User: A tryptophan on one of the target's helices stands out at this site. The target is a cupin domain-containing protein from Paenibacillus taichungensis, possibly just one domain of it, and the binder is a nanobody.

Target: MKLFVNSVKYVDFHWHKEVEIVYVLQGSIIMYLDQKQYTLHEDDVIVVNSMSVHKIERTNQDNVLLTLQFGPELLNTNAFIFCNSALNNDGDKLRLTSIKQNLAQMVWEINKKTKGYRSYTIGRLQTL

Starting nanobody: QVQLVESVGGLVQPGDSLRLSCAASGPNFDELSMAWFRQVPGKEREFVSHITRFGYTSYADSVEGRFTISRDSAKRTVYLQMNTLAPEDTAAYYCAAVYRGGGSRYADNGYASWGQGTLVTVSS

In silico complex, binder last:
Amino acid sequence: MKLFVNSVKYVDFHWHKEVEIVYVLQGSIIMYLDQKQYTLHEDDVIVVNSMSVHKIERTNQDNVLLTLQFGPELLNTNAFIFCNSALNNDGDKLRLTSIKQNLAQMVWEINKKTKGYRSYTIGRLQTL
Amino acid sequence: QVQLVESVGGLVQPGDSLRLSCAASGPNFDELSMAWFRQVPGKEREFVSHITRFGYTSYADSVEGRFTISRDSAKRTVYLQMNTLAPEDTAAYYCAAVYRGGGSRYADNGYASWGQGTLVTVSS
Repeated sequence: MKLFVNSVKYVDFHWHKEVEIVYVLQGSIIMYLDQKQYTLHEDDVIVVNSMSVHKIERTNQDNVLLTLQFGPELLNTNAFIFCNSALNNDGDKLRLTSIKQNLAQMVWEINKKTKGYRSYTIGRLQTL
Repeated sequence: QVQLVESVGGLVQPGDSLRLSCAASGPNFDELSMAWFRQVPGKEREFVSHITRFGYTSYADSVEGRFTISRDSAKRTVYLQMNTLAPEDTAAYYCAAVYRGGGSRYADNGYASWGQGTLVTVSS
């Protein structure tokens, strides 16, 4: 399992075994996922299922993202779901709220370490 | 729903500093993303600065390096430290806030709650 805060200029189309969750902490990004384009703003979450082809690029705004990558075996229960803040189902909204609460806690824990740690991590994880 | 009250602004001279505060009353202050906007009469309201609930900040180009936004969870307050003020900084300053949700934090419609505004005048 990998958990990190990063900024993205451009990450070309790729895929991987890990499920990836991206949570926008500041700014915005464009995610191309499974032939669809999503513009994500602060507080939006997207789930990239295992082996899904995706591309990420910045908008005209800088961004700060929380990225979580984990083996699909860690969710040995239900099928992975695509989540974003535009969901209309009450059950899906509750799941999204719980996911965001856990992600927010992870951000708080990362930020408590030091501000210098956050800056170095962001700079080193920048792709392209 | 959150209510926002800005501090009293002021009349200052070019080069002076001034700190604005915005007190938020309502639940879950730590969930708020907050911002400052300003408006010169006869012009559109413009973005000045925002701070996310996680403490990430952004600034309009015209104020970057001179203004600093910060938050204090214990006081439920957001501050705008304005240094090296110039006559072009003269405006009504508005505090804005939103709980969670999508949308651009650089635009008026990205915020659900607004203060009444406070006037800052920098004499020419």

How do they meet?

Advisor: All structures and outcomes here are computed, and none is measured. Numbering is sequential along each chain, with no antibody scheme.

That tryptophan, Trp108, forms a largely nonpolar patch with Tyr23, Leu25, Ala104 and Val107, which the binder's CDR2 loop covers. Nearby lie the target's polar Gln26 and Gln61 and a strand carrying His41, Glu42, Asp43 and Asp44. The binder's Ser33 hydrogen-bonds to Glu42 and its His50 to Gln26, while its Arg53 hydrogen-bonds to Tyr23 and forms a salt bridge with Asp43. CDR3 also meets the acidic strand. This nanobody is the initial working design.

User: What happens with T52S, F54R and R100G together?

Advisor: Predicted binding is greatly reduced. In the working design, binder Thr52 rests against the target's Gln26 and Glu42, Phe54 lies in the Trp108 patch, and Arg100 only grazes Asp43. The variant has no reliable placement, so its contacts are unknown. A charge in the nonpolar patch is a plausible cost, but the substitutions cannot be separated.

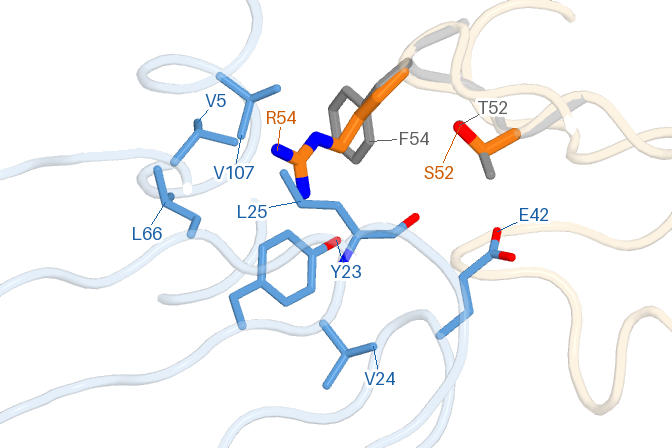
F54R and T52S overlaid on the working design's pose near target Tyr23, Leu25 and Glu42, with old side chains gray, new ones orange and target residues blue. These views use one predicted model apiece and draw its polar contacts as dashes; the description keeps to bonds found in a majority of the models.

User: What about T52R alone?

Advisor: Computed binding goes down sharply, and no dependable pose emerges. Arginine might seem a good partner for the target's Glu42, but the compact threonine sits against both that residue and Gln26, probably leaving little room for a long side chain.

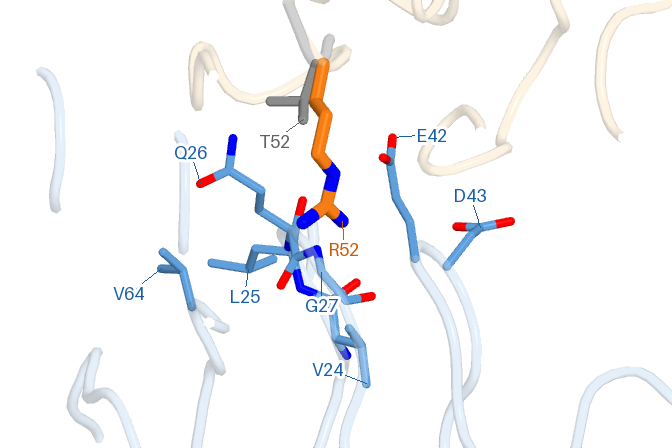
T52R overlaid near target Gln26, Glu42 and Asp43.

User: And G102V, in CDR3?

Advisor: It brings a large drop in predicted binding. Binder Gly102 just brushes the target's Glu42 and Asp44, and the valine variant cannot be placed with confidence. Valine adds bulk and restricts the backbone, which the loop in its present form may not accommodate.

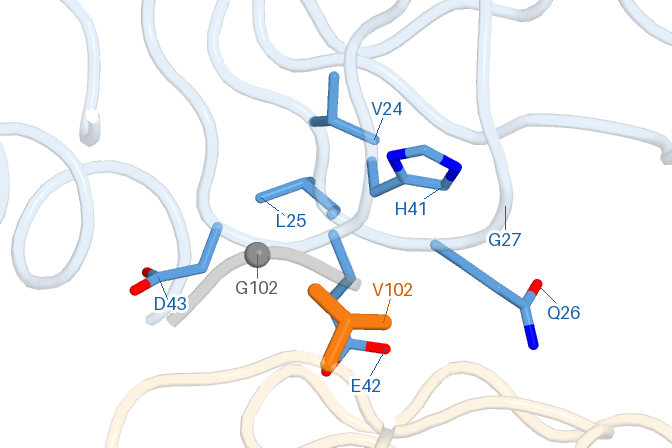
G102V overlaid beside target His41, Glu42 and Asp43.

User: How does S58L fare?

Advisor: Computed binding falls steeply. Binder Ser58, in CDR2, makes only glancing contact with the target's Gln26, and the variant's position is uncertain. So faint a contact does not explain the size of the loss.

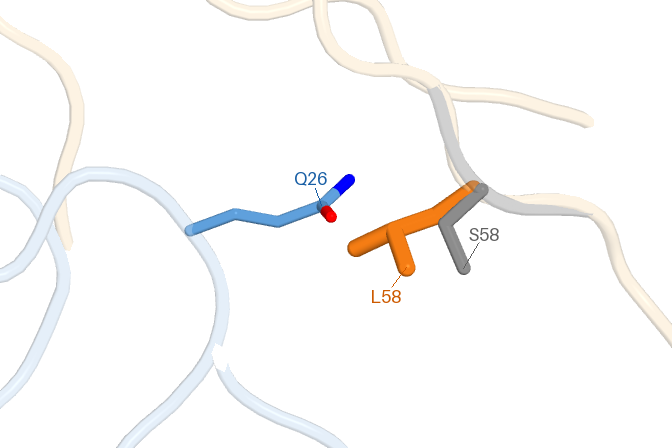
S58L overlaid next to target Gln26.

User: Suppose T52E, R105K and Y106R are combined?

Advisor: Predicted binding is much reduced, with no trustworthy pose. Binder Arg105 originally packs against the target's Glu42 and forms a salt bridge with it, while Tyr106 leans on Gln61. Glutamate at 52 could repel Glu42, lysine keeps the charge but loses arginine's flat, branched tip, and Y106R removes a ring. Any of these could contribute.

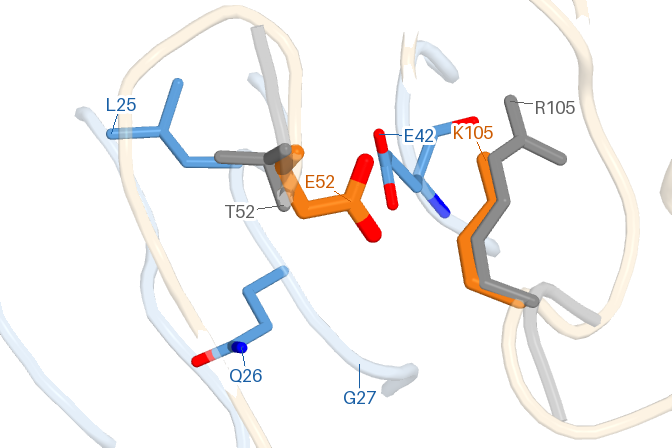
T52E and R105K overlaid near target Gln26 and Glu42.

User: What does F54T do by itself?

Advisor: It strongly reduces predicted binding and leaves the pose unresolved. The binder's phenylalanine spans the target's Tyr23, Leu25, Ala104, Val107 and Trp108. Threonine is shorter and partly polar, so it would probably leave much of that surface uncovered.

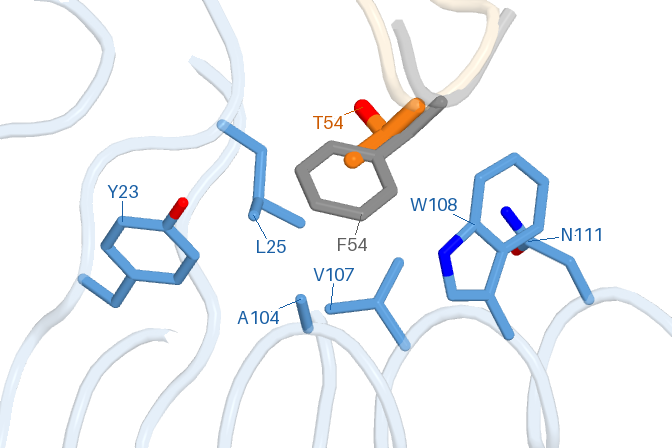
F54T overlaid among target Tyr23, Leu25, Val107 and Trp108.

User: How about T57I with S104T and Y106E?

Advisor: Computed binding goes down by a wide margin. Binder Thr57 hydrogen-bonds to the target's Gln26 through its backbone, Ser104 lightly touches His41 and Gln61, and Tyr106 packs against Gln61. Isoleucine could in principle keep a backbone bond, so suspicion falls more on the CDR3 substitutions. With no credible pose or separate tests, that is only a guess.

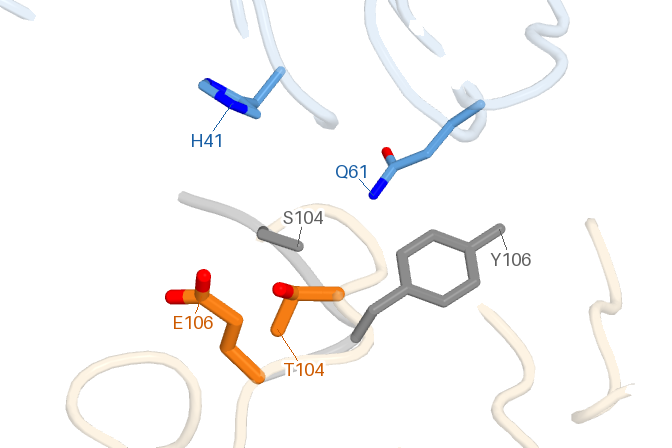
S104T and Y106E overlaid near target His41 and Gln61.

User: What is the effect of R105N?

Advisor: Predicted binding is heavily reduced, and the variant finds no settled position. Asparagine is short and neutral, so it cannot reproduce the binder arginine's salt bridge to the target's Glu42. Losing that pairing, and the packing that accompanies it, is the likely cause.

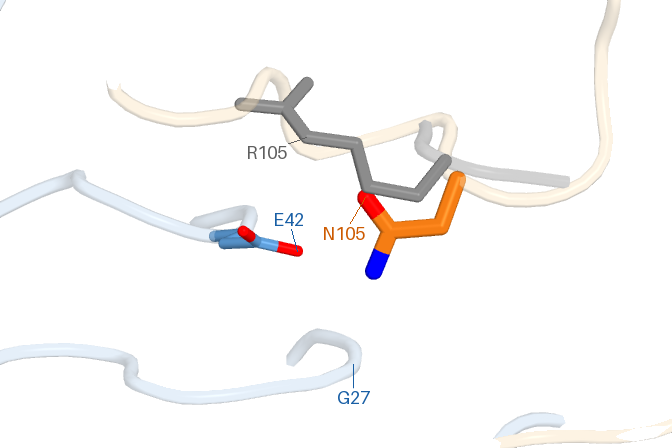
R105N overlaid beside target Gly27 and Glu42.

User: And the combination of T52L, F54Q and R100A?

Advisor: Computed binding drops a long way, and the new contacts cannot be read reliably. Leucine enlarges the binder residue beside the target's Gln26 and Glu42, glutamine brings a polar amide to the nonpolar patch, and alanine gives up a faint touch on Asp43. The CDR2 substitutions look more disruptive, though none is isolated.

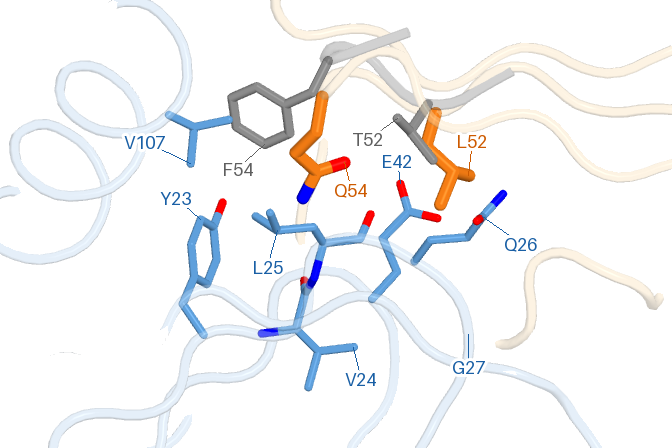
F54Q and T52L overlaid near target Tyr23, Leu25, Gln26 and Glu42.

User: What comes of S104L?

Advisor: A large reduction in predicted binding follows, without a convincing pose. The binder's serine sits at the edge of the target's His41 and Gln61. Both can form hydrogen bonds, and a bulky hydrocarbon may crowd them while offering no partner.

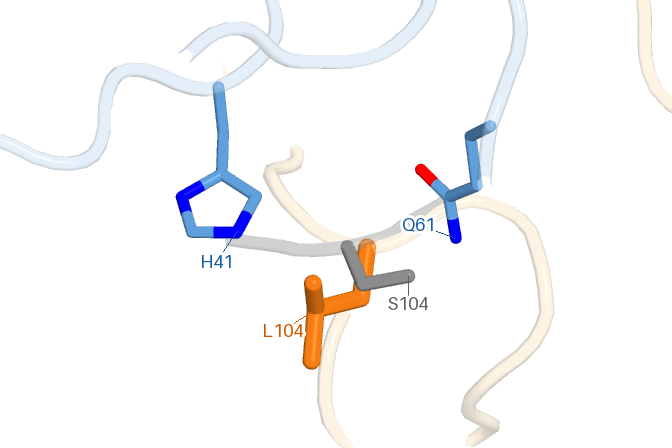
S104L overlaid near target His41 and Gln61.

User: What if F54D, Y56F and T57L are made together?

Advisor: Computed binding goes far down, and the placement is unreliable. Binder Tyr56 originally lies against the target's Leu25, Gln26 and Val64. Phenylalanine retains its ring, and leucine at 57 could retain the backbone bond to Gln26. Aspartate in the nonpolar patch seems the likeliest problem, although this variant cannot single it out.

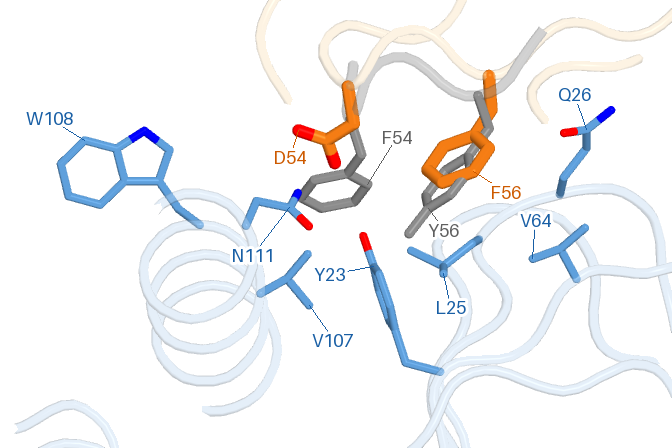
F54D and Y56F with target Tyr23, Leu25, Gln26, Val64 and Trp108.

User: F54Y adds just a hydroxyl. What does that do?

Advisor: Predicted binding is sharply reduced, with no well-defined pose. The binder's ring survives, so being aromatic is apparently not enough. The hydroxyl may lack room or a hydrogen-bond partner where phenylalanine meets the target's Leu25, Ala104 and Val107.

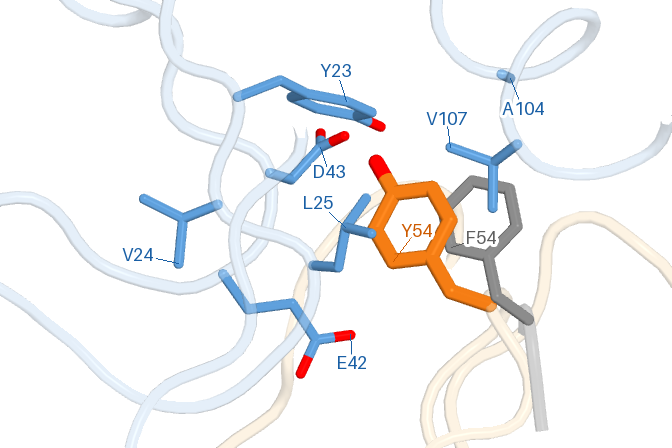
F54Y overlaid near target Tyr23, Leu25, Ala104 and Val107.

User: And F54L?

Advisor: Computed binding goes down substantially, and again the pose is uncertain. Leucine is nonpolar but lacks the broad, flat face that the binder's phenylalanine presents to the target's Tyr23 and Trp108. Together with the threonine and tyrosine results, this suggests that the patch selects for shape as well as hydrophobicity.

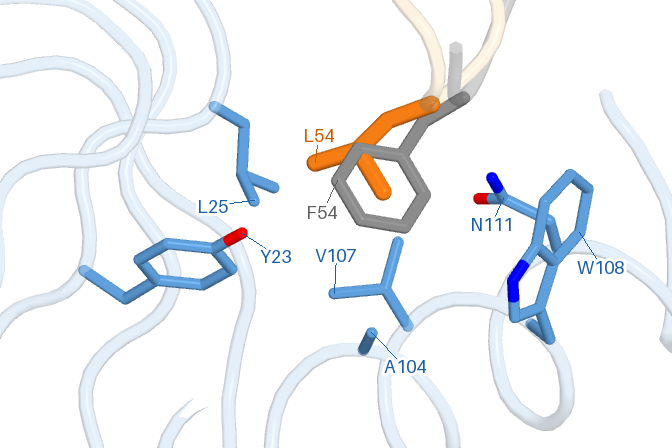
F54L overlaid among target Tyr23, Leu25, Val107 and Trp108.

User: How does S104I turn out?

Advisor: Predicted binding is reduced a great deal, and the variant has no dependable placement. Like leucine, isoleucine replaces the binder serine's hydroxyl with nonpolar bulk, which seems a poor match for the target's His41 and Gln61.

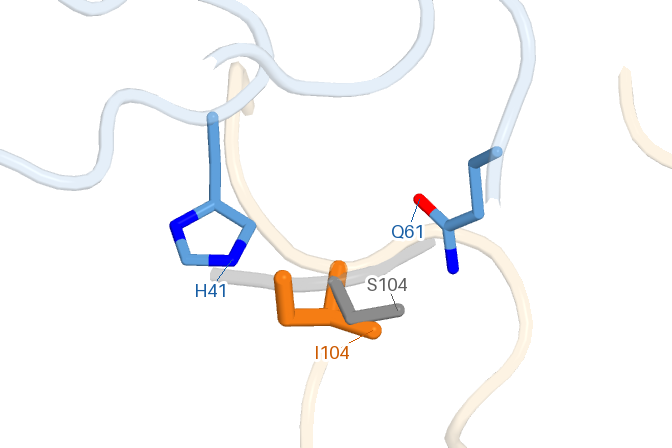
S104I overlaid near target His41 and Gln61.

User: What about S104D?

Advisor: Predicted binding is improved, and this variant becomes the working design. Where serine only skims the target, binder Asp104 packs against His41 and hydrogen-bonds to Gln61. Its carboxylate reaches farther than serine's hydroxyl and can accept a bond from the glutamine amide. Leucine is similar in shape but cannot do this, so the polar tip probably makes the difference.

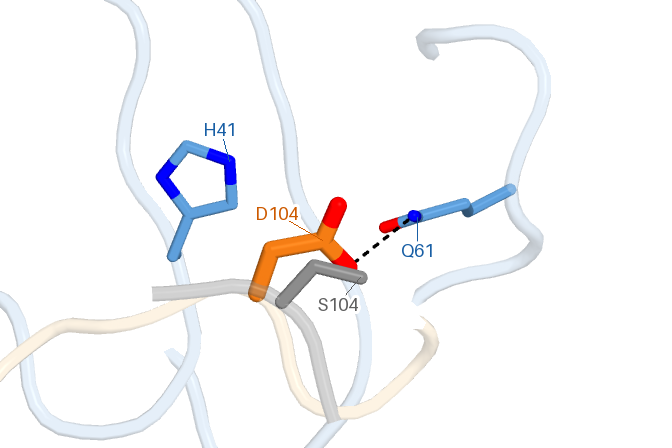
S104D with target His41 and Gln61.

User: What happens when T57L, R100P and G102V are added to that?

Advisor: Computed binding goes up, and the working design takes on all three substitutions. Binder Leu57 keeps the backbone hydrogen bond to the target's Gln26. Arg100 grazes the target's Asp43, Thr97 and Gln101, whereas Pro100 brushes only Asp43. Gly102 makes faint contact along Glu42, Asp43 and Asp44, while Val102 packs against Asp43, Asp44 and Asn84.

G102V alone greatly reduces predicted binding in the starting nanobody, so its effect appears to depend on its surroundings. Pro100 may shape the loop, or Asp104 may anchor it, so that valine fits. No variant separates these possibilities, and the gain belongs to the combination.

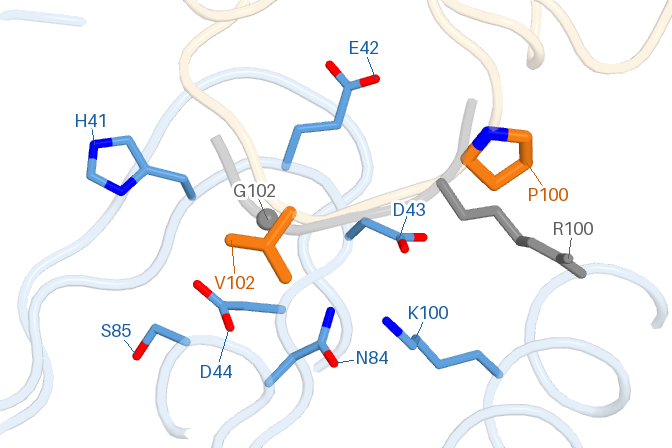
G102V and R100P with target Glu42, Asp43, Asp44 and Asn84.

User: Which design is best overall?

Advisor: The one carrying T57L, R100P, G102V and S104D. Its predicted binding is greatly improved over the start, and its interface is modelled with confidence.

Final nanobody: QVQLVESVGGLVQPGDSLRLSCAASGPNFDELSMAWFRQVPGKEREFVSHITRFGYLSYADSVEGRFTISRDSAKRTVYLQMNTLAPEDTAAYYCAAVYPGVGDRYADNGYASWGQGTLVTVSS

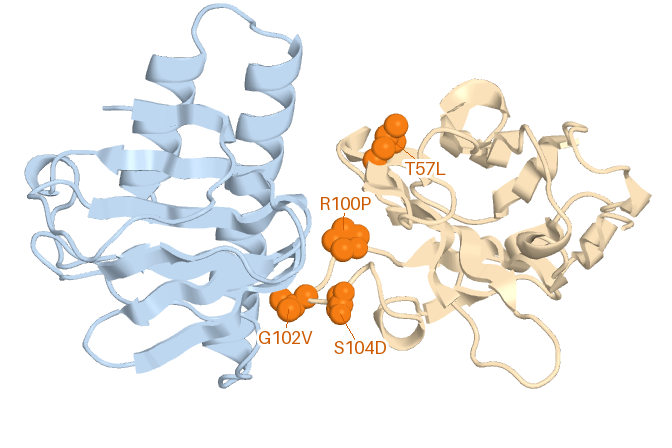
The whole final complex, with the target pale blue, the binder pale orange and side chains that differ from the start as orange spheres.

User: So what does this target want from a binder?

Advisor: The predictions favor phenylalanine at binder position 54 in the Trp108 patch, with Tyr56 beside it on the target's Leu25 and Val64. They favor a compact threonine at 52 and arginines at 53 and 105, paired with the target's Asp43 and Glu42 respectively. Ser33, His50, Arg53 and the backbones of residues 57, 101 and 103 supply hydrogen bonds, though their individual contributions are untested.

In CDR3, the predictions favor aspartate at 104 facing the target's His41 and Gln61, with Tyr106 also against Gln61. Val102 is favored only as seen here, alongside Leu57, Pro100 and Asp104.

They argue against replacing Phe54, even with tyrosine or leucine, and against arginine at 52, leucine at 58, asparagine at 105 and nonpolar bulk at 104.